# A Minibinder at the Surface of Nitrite Reductase

The target was nitrite reductase from a Chromatiales bacterium.

Target sequence: MAKILIANRLTDGLVVFYAVDGNWVESIATGQMTFDDAAADRLLAAGLADEHSNRVIDPRLIDVTKTAGKLIPAVLREAIRAHGPTIAVDRTL

Starting minibinder: DEEFEDEDEVYEEMQKDKDALEKILKSISSSSSDSERKLKEARKIARKASRLFNDFFQYNASSDARKLFKEILKILQEILKKLKKQ

In silico complex, binder last:
């Protein structure tokens, strides 16, 4: 299962995703995907360094799948299955 | 155990997190001792508040919950500034 790095931006509290260029962006579509444990560990280490530098808080890896060409958190997909489309799918895909 | 059954309980827990951060901020006002311990504690509290907000309010957040989370982060930023952790 692919993983991406998510956090909350310290300055405004928004959910942000760690992009391939090392920036934190508000779109999940730009999240840097990792497919093995070593790459995921390096991604998390970069996030923890950015927390230490006070850019973000609570960096963490989340599992994602590609569905219809869109990146969807595995937890979001399970929530949709259990409760229907109560999450902003049209805007987040 | 931190199982919460409704948003009011989660909001009250976040208010306690804000109060705890305010106490840490006040404790560093004159001559900072234990800066590393206080920074570690402040980040732990802020991470907890971030998880509560994201788990319970991200998709259905009231303006009050979002405002409280922003206040928590503002207090954390003041703590970081006073401890010179840029």
């Amino acid at each position: 299962m692919a993983k991406i790095l998510i956090a909350n931006r310290l300055t405004d509290g928004l959910v942000v995703f760690y992009a391939v260029d090392g920036n934190w962006v508000e779109s999940i579509a730009t999240g840097q995907m990792t497919f093995d444990d070593a790459a995921a560990d390096r991604l998390l280490a970069a996030g923890l360094a950015d927390e230490h530098s006070n850019r973000v808080i609570d960096p963490r890896l989340i599992d994602v799948t590609k569905t219809a060409g869109k990146l969807i958190p595995a937890v979001l997909r399970e929530a949709i299955r259990a409760h229907g489309p109560t999450i902003a799918v049209d805007r987040t895909l | 155990d931190e199982e919460f059954e409704d948003e009011d309980e989660v909001y009250e827990e976040m208010q306690k997190d804000k109060d705890a951060l305010e106490k840490i901020l006040k404790s560093i006002s004159s001559s900072s001792s234990d800066s590393e311990r206080k920074l570690k504690e402040a980040r732990k509290i802020a991470r907890k508040a971030s998880r509560l907000f994201n788990d319970f309010f991200q998709y259905n957040a009231s303006s009050d919950a979002r405002k409280l989370f922003k206040e928590i982060l503002k207090i954390l930023q003041e703590i970081l500034k006073k401890l010179k952790k840029q």

Every structure here, and every gain or loss of binding, was computed rather than measured.

## The third helix and the target's Leu10

The first mutant put serine in place of the binder's Gln58, tyrosine in place of Phe69, aspartate in place of Leu73 and isoleucine in place of Leu76. Gln58 had rested on the target's Val15, Phe69 on its Asn8 and Gly13, and both leucines on its Leu10. Versus the starting design, the mutant was predicted to bind far worse. No reliable docking emerged, perhaps because burying aspartate against a leucine is costly.

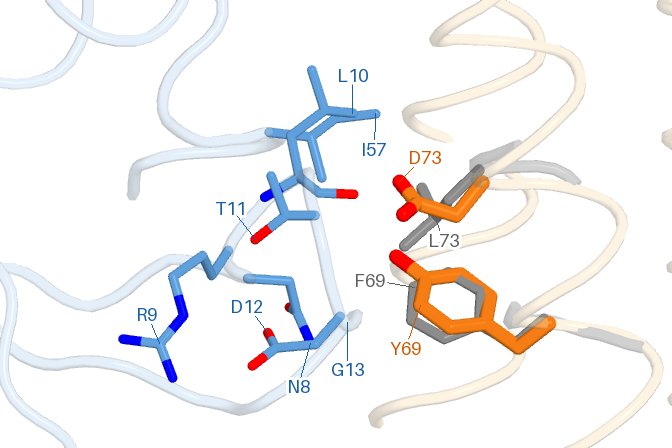
Aspartate in place of Leu73 and tyrosine in place of Phe69, overlaid on the earlier pose, with old side chains gray, new ones orange and the target's Asn8, Leu10 and Gly13 among the blue residues. Dashes in these pictures mark polar contacts in a single prediction; the discussion ignores those that don't recur across predictions.

The next had lysine in place of Gln58, alanine in place of Phe69, glutamine in place of Leu76 and arginine in place of Leu80, which had touched the target's Asn54. The computed effect was strongly unfavorable. The complex had no dependable arrangement, plausibly because so much nonpolar surface had gone.

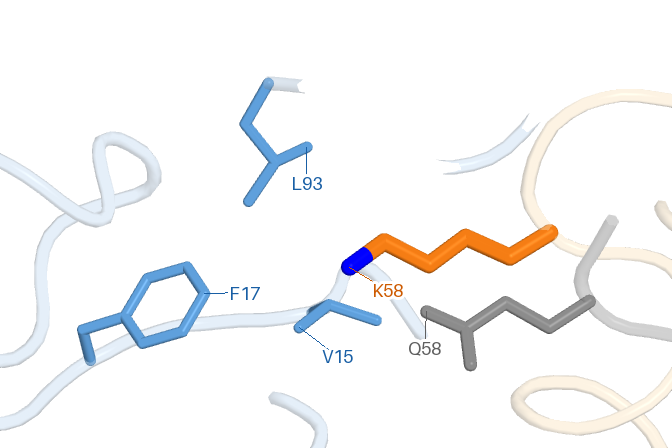
Lysine in place of Gln58, with the target's Val15, Phe17 and Leu93.

Another carried asparagine in place of Tyr59, leucine in place of Phe69, arginine in place of Leu73 and tyrosine in place of Gln77. Tyr59 had lacked a steady partner, while Gln77 had hydrogen-bonded to the backbone of the target's Leu10. Predicted binding was greatly weakened. The placement was uncertain, but disruption around that leucine was again a possible cause.

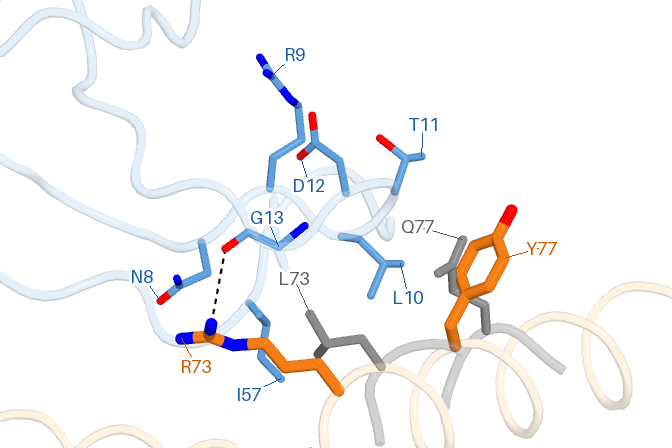
Arginine in place of Leu73 and tyrosine in place of Gln77, with the target's Asn8 through Gly13.

## The second helix and the target's acidic side chains

Asparagine in place of Arg51 came with leucine in place of Phe69. The arginine had formed a salt bridge with the target's Asp58, close to the like-charged target Arg60. The pair made the modelled binder less sticky. Asn51 hydrogen-bonded to that aspartate, while Leu69 only grazed the target's Asn8 and Gly13. Relief from repulsion apparently did not repay the loss of an ion pair and a broad ring.

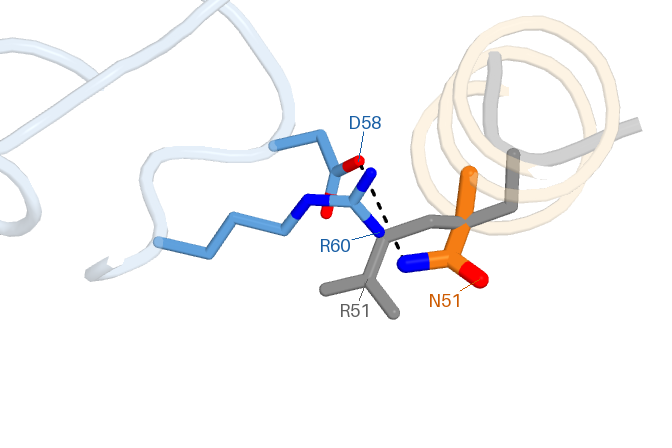
Asparagine in place of Arg51, with the target's Asp58 and Arg60.

Valine in place of Arg43 accompanied tryptophan in place of Leu76, a neighbor of the target's Leu10. Arg43 had hydrogen-bonded to the target's His52 and Asn54. Predicted binding went down sharply, and no credible complex formed. Valine cannot make those side-chain bonds, and tryptophan may have been too bulky.

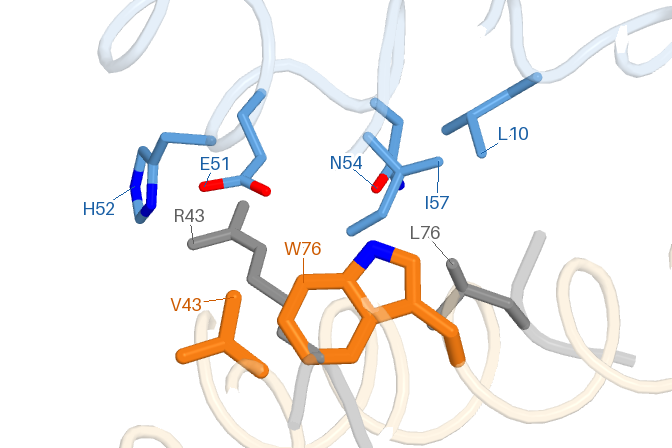
Valine in place of Arg43 and tryptophan in place of Leu76, with the target's Leu10, His52 and Asn54.

The following mutant had glutamate in place of Arg43, asparagine in place of Arg47, glutamine in place of Asn54 and serine in place of Phe69. Arg47 had paired with the target's Glu51, and the binder's Asn54 had hydrogen-bonded to the target's Asn8. By prediction, this mutant might well bind far less tightly. Its position was unresolved; removing positive charge opposite an acidic patch probably contributed.

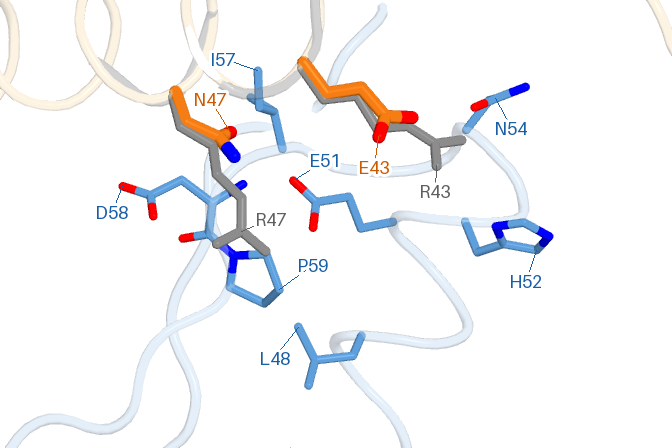
Asparagine in place of Arg47 and glutamate in place of Arg43, overlaid on the earlier pose, with the target's Glu51, His52 and Asp58.

Serine in place of Arg47 and aspartate in place of Arg51 altered both salt-bridging positions, alongside glutamate in place of Leu73 and alanine in place of Leu80. Versus the running best, still the starting design, this mutant was expected to bind much worse. It found no convincing fit, consistent with repulsion between its added acids and those of the target.

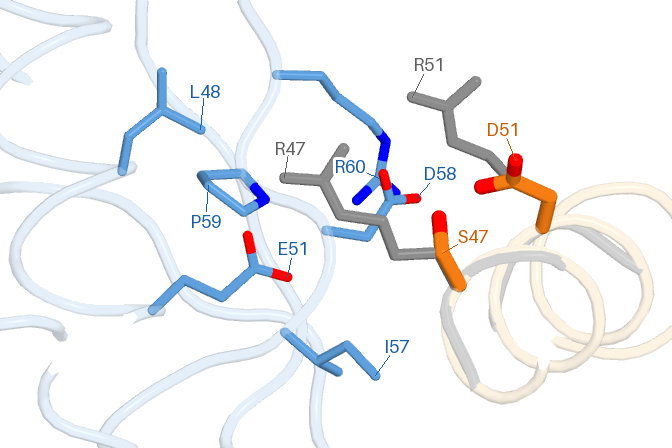
Serine in place of Arg47 and aspartate in place of Arg51, overlaid on the earlier pose, with the target's Glu51, Asp58 and Arg60.

Tyrosine in place of Arg47 and glycine in place of Asn54 changed the binder's partners for the target's Glu51 and Asn8. The predicted effect was unfavorable. The binder shifted, Tyr47 lay against the target's Asp58 without a salt bridge, and Gly54 merely brushed its Ile80 and Arg81. Both polar links were gone, and glycine may also have loosened the helix.

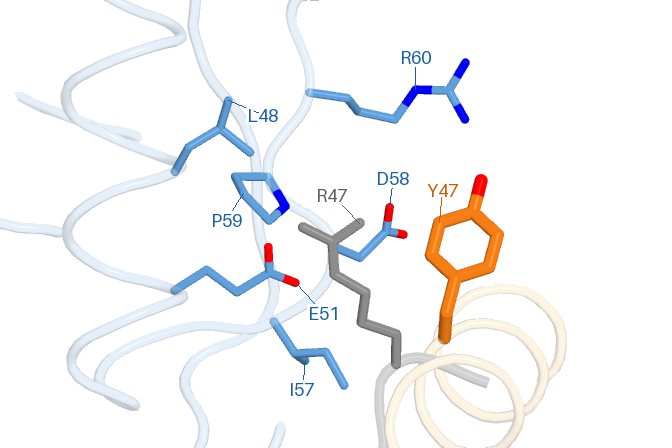
Tyrosine in place of Arg47, with the target's Glu51, Ile57 and Asp58.

## The rim around the target's Asp12 and Leu14

Glutamate in place of Leu39 and tyrosine in place of Arg66 changed binder positions without steady target contacts. Computed binding improved, and both mutations were carried forward in a new running best. The binder shifted, and Tyr66 hydrogen-bonded to the backbone of the target's Asp12, while Glu39 stayed out of contact. That bond was a plausible explanation, although neither mutation was tested alone.

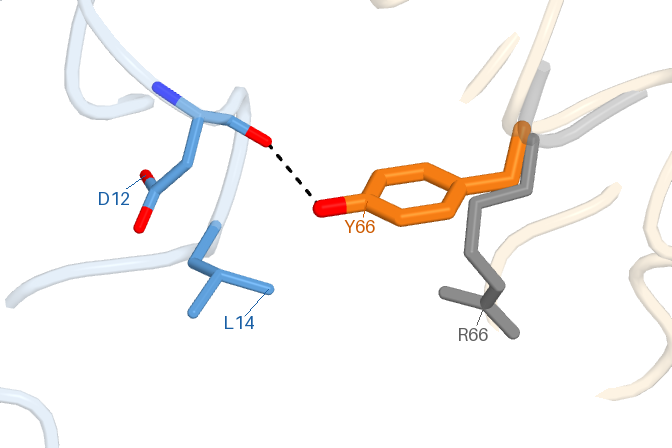
Tyrosine in place of Arg66, with the target's Asp12 and Leu14.

The next mutant had phenylalanine in place of Arg51, asparagine in place of Phe69, glutamate in place of Gln77 and alanine in place of Leu80. The old residues had met the target's Asp58, Asn8 and Gly13, Leu10 and, faintly, Asn54, respectively. The mutations rendered the binder far less sticky in the prediction. Ala80 touched the target's Asn54, but the other replacements scarcely reached their partners. Losing the salt bridge and the hydrogen bonds from Ser50, Tyr66 and Gln77 probably outweighed that contact.

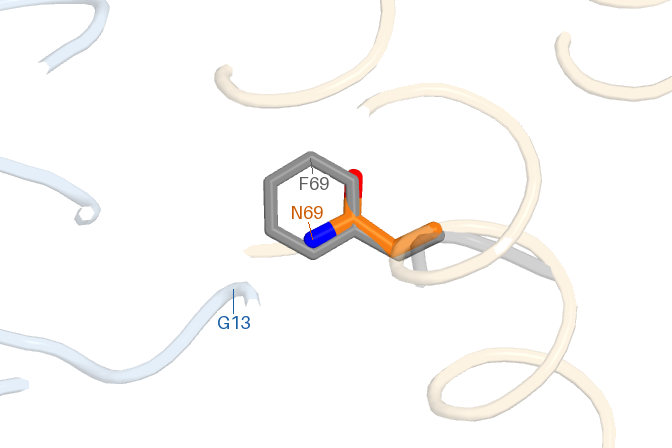
Asparagine in place of Phe69, with the old binder overlaid on the new pose beside the target's Gly13.

Lysine in place of Asp55, proline in place of Tyr59 and serine in place of Asn60 changed binder residues lacking steady partners. With them came phenylalanine in place of Leu76, by then only skimming the target's Leu10 and Ile57. Predicted binding went up, and the whole set entered the running best. In a shifted pose, Phe76 covered both residues and Pro59 met the target's Leu14. This nonpolar contact may have outweighed repulsion between Lys55 and the target's Arg77; Ser60 made no lasting contact.

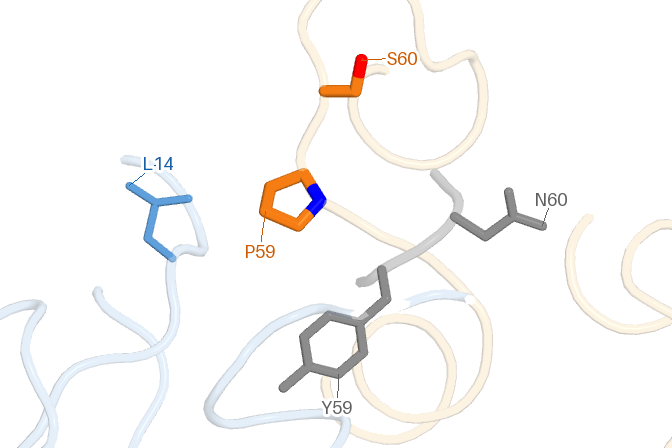
Proline in place of Tyr59 and serine in place of Asn60, with the old binder overlaid on the new pose beside the target's Leu14.

## Polar contacts along the edges

Histidine in place of Arg43 was paired with lysine in place of Tyr66. Arg43 had been hydrogen-bonding to the target's Asn54 and Glu51 backbone, and Tyr66 to its Asp12 backbone. The calculation suggested that this mutant might well bind much less tightly than the running best. His43 still touched the target's Glu51, but those bonds vanished and Lys66, like the original arginine, found no steady partner. Histidine probably lacked the reach of Arg43.

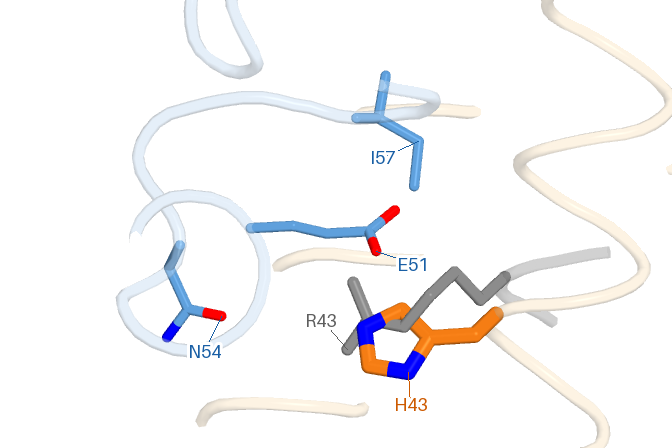
Histidine in place of Arg43, with the target's Glu51, Asn54 and Ile57.

Threonine in place of the binder's Asn54 and tyrosine in place of Leu80 altered contacts with the target's Asn8 and Asn54, respectively. Versus the running best, the mutant was predicted to bind worse. Both contacts survived, so they did not explain the result. The binder shifted, however, and Phe76 left the target's Ile57, possibly displaced by the larger residue one turn away.

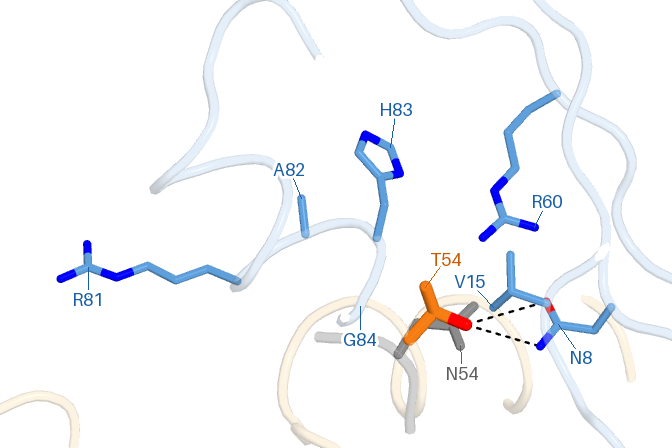
Threonine in place of the binder's Asn54, with the target's Asn8, Val15 and Arg60.

Another mutant combined serine in place of Ala46, asparagine in place of Lys70, leucine in place of Gln77 and leucine in place of Lys84. Ala46 and Lys70 had lightly touched the target's Ile57 and Asp12, Gln77 had rested on its Leu10, and Lys84 had been free. The modelled effect was unfavorable. Ser46 met Ile57, Asn70 bonded to the Asp12 backbone and Leu77 stayed against Leu10. Yet the binder moved, losing Arg43's bond to the target's Glu51 backbone and Pro59's contact with its Leu14, which may have cost more.

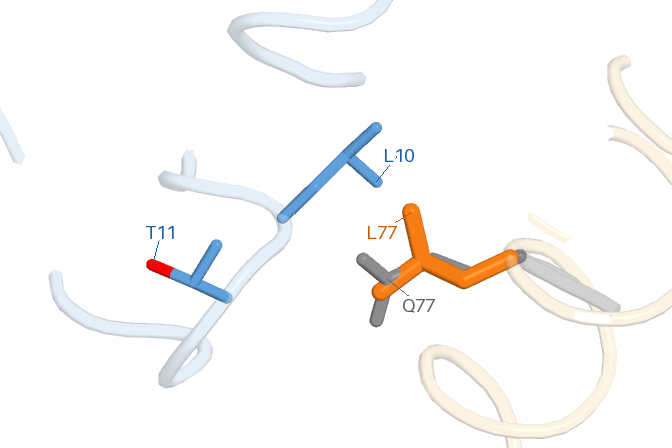
Leucine in place of Gln77, with the target's Leu10 and Thr11.

Asparagine in place of Gln58 accompanied proline in place of Gln77, beside the target's Leu10. In the running best, Gln58 had bonded to the target's Gly84 backbone and touched its Pro85 and Thr86. Predicted binding was severely weakened. The shorter Asn58 lost those contacts, and Pro59 left the target's Leu14. Pro77 still touched Leu10 but may have distorted its own helix.

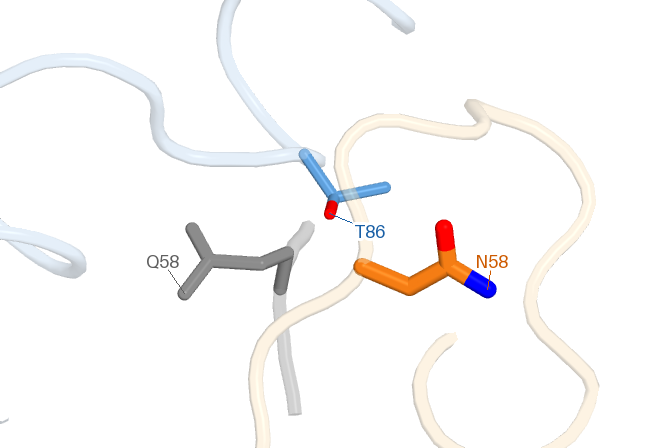
Asparagine in place of Gln58, with the old binder overlaid on the new pose beside the target's Thr86.

## The patch around the target's Leu10 and Ile57

Serine in place of Phe69 and arginine in place of Leu73 replaced the residues covering the target's Gly13 and Leu10. The pair left the modelled binder far less sticky. Ser69 lost contact, whereas Arg73 bonded to the backbone of the target's Leu10 and Thr11 and touched its Asp12, Gly13 and Ile57. Those additions apparently could not offset burying a charge and removing a ring.

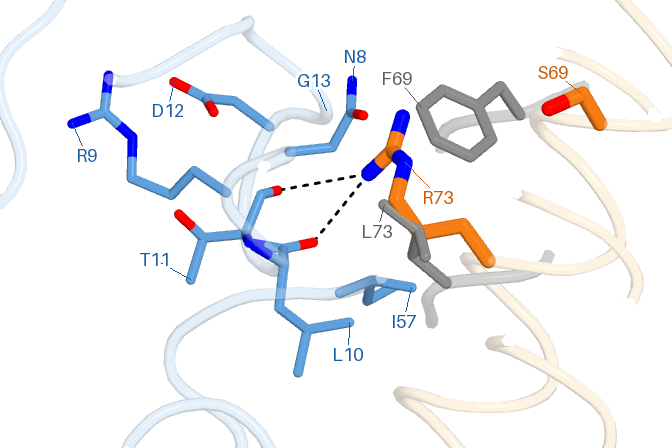
Arginine in place of Leu73 and serine in place of Phe69, with the target's Leu10 through Gly13 and Ile57.

Phenylalanine in place of Asn54, tyrosine in place of Lys55, leucine in place of Pro59 and asparagine in place of Leu73 changed the binder's neighbors of the target's Asn8, Arg77, Leu14 and Leu10. Computed binding fell steeply, with no trustworthy docking. A mismatch seemed likely: a nonpolar ring had replaced a hydrogen-bonding group, and an amide had replaced a nonpolar one.

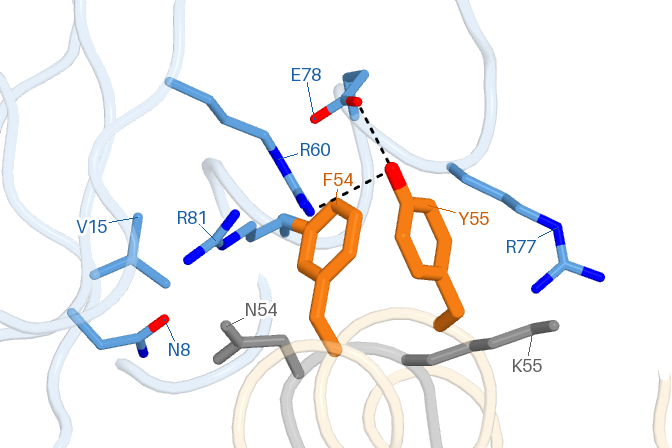
Phenylalanine in place of the binder's Asn54 and tyrosine in place of Lys55, with the target's Asn8, Arg60 and Arg77.

A further mutant had asparagine in place of Asp6, alanine in place of Ser50, tyrosine in place of Phe76 and valine in place of Leu80. Asp6 had lacked a partner, Ser50 had bonded to the target's Asn8, Phe76 had covered its Leu10 and Ile57, and Leu80 had touched its Asn54. By prediction, the mutant might well bind more tightly than the running best, and all its mutations were kept. Tyr76 and Val80 preserved their contacts, Asn6 remained free, and Ala50 gave up the hydrogen bond. As the binder shifted, Arg43 lost its earlier bonds but met the target's His52, Ala46 met its Ile57 and Phe69 its Asn8. A snugger overall fit was possible, but no single mutation could be credited.

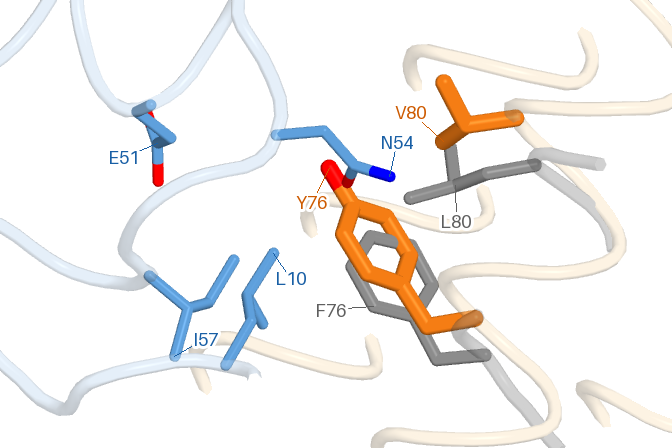
Tyrosine in place of Phe76 and valine in place of Leu80, with the target's Leu10, Asn54 and Ile57.

## The interface as a whole

That mutant was the best overall, with a confidently modelled interface and far better predicted binding than the starting design.

Final minibinder: DEEFENEDEVYEEMQKDKDALEKILKSISSSSSDSERKEKEARKIARKAARLFNKFFQPSASSDAYKLFKEILKIYQEIVKKLKKQ

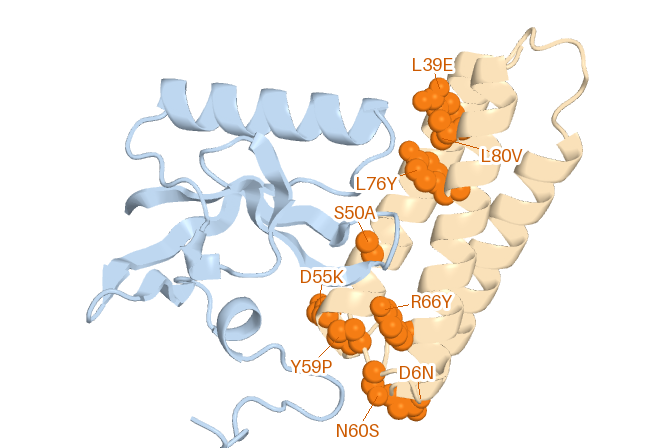
The final complex, with the target pale blue, the binder pale orange and side chains that differ from the start shown as orange spheres.

Because mutations always came in groups, preferences at single positions remained inferences. On the binder's second helix, the predictions favored long, positive side chains: Arg43 against the target's Glu51 and His52, Arg47 paired with its Glu51, and Arg51 with its Asp58. The binder's Asn54 supplied a compact hydrogen-bonding partner for the target's Asn8.

On the third helix, they favored Phe69 over the target's Asn8 and Gly13, Leu73 against its Leu10, and phenylalanine or tyrosine at position 76 spanning its Leu10 and Ile57. Gln77 and Tyr66 suited the backbone of the target's Leu10 and Asp12. At the margins, Pro59 suited the target's Leu14, and valine or leucine at position 80 its Asn54.

The predictions disfavored mutants that removed the interface arginines, shrank Phe69, put polar or charged groups at position 73, or placed glycine or proline within these helices. Added hydrogen bonds did not rescue designs that gave up salt bridges or nonpolar cover.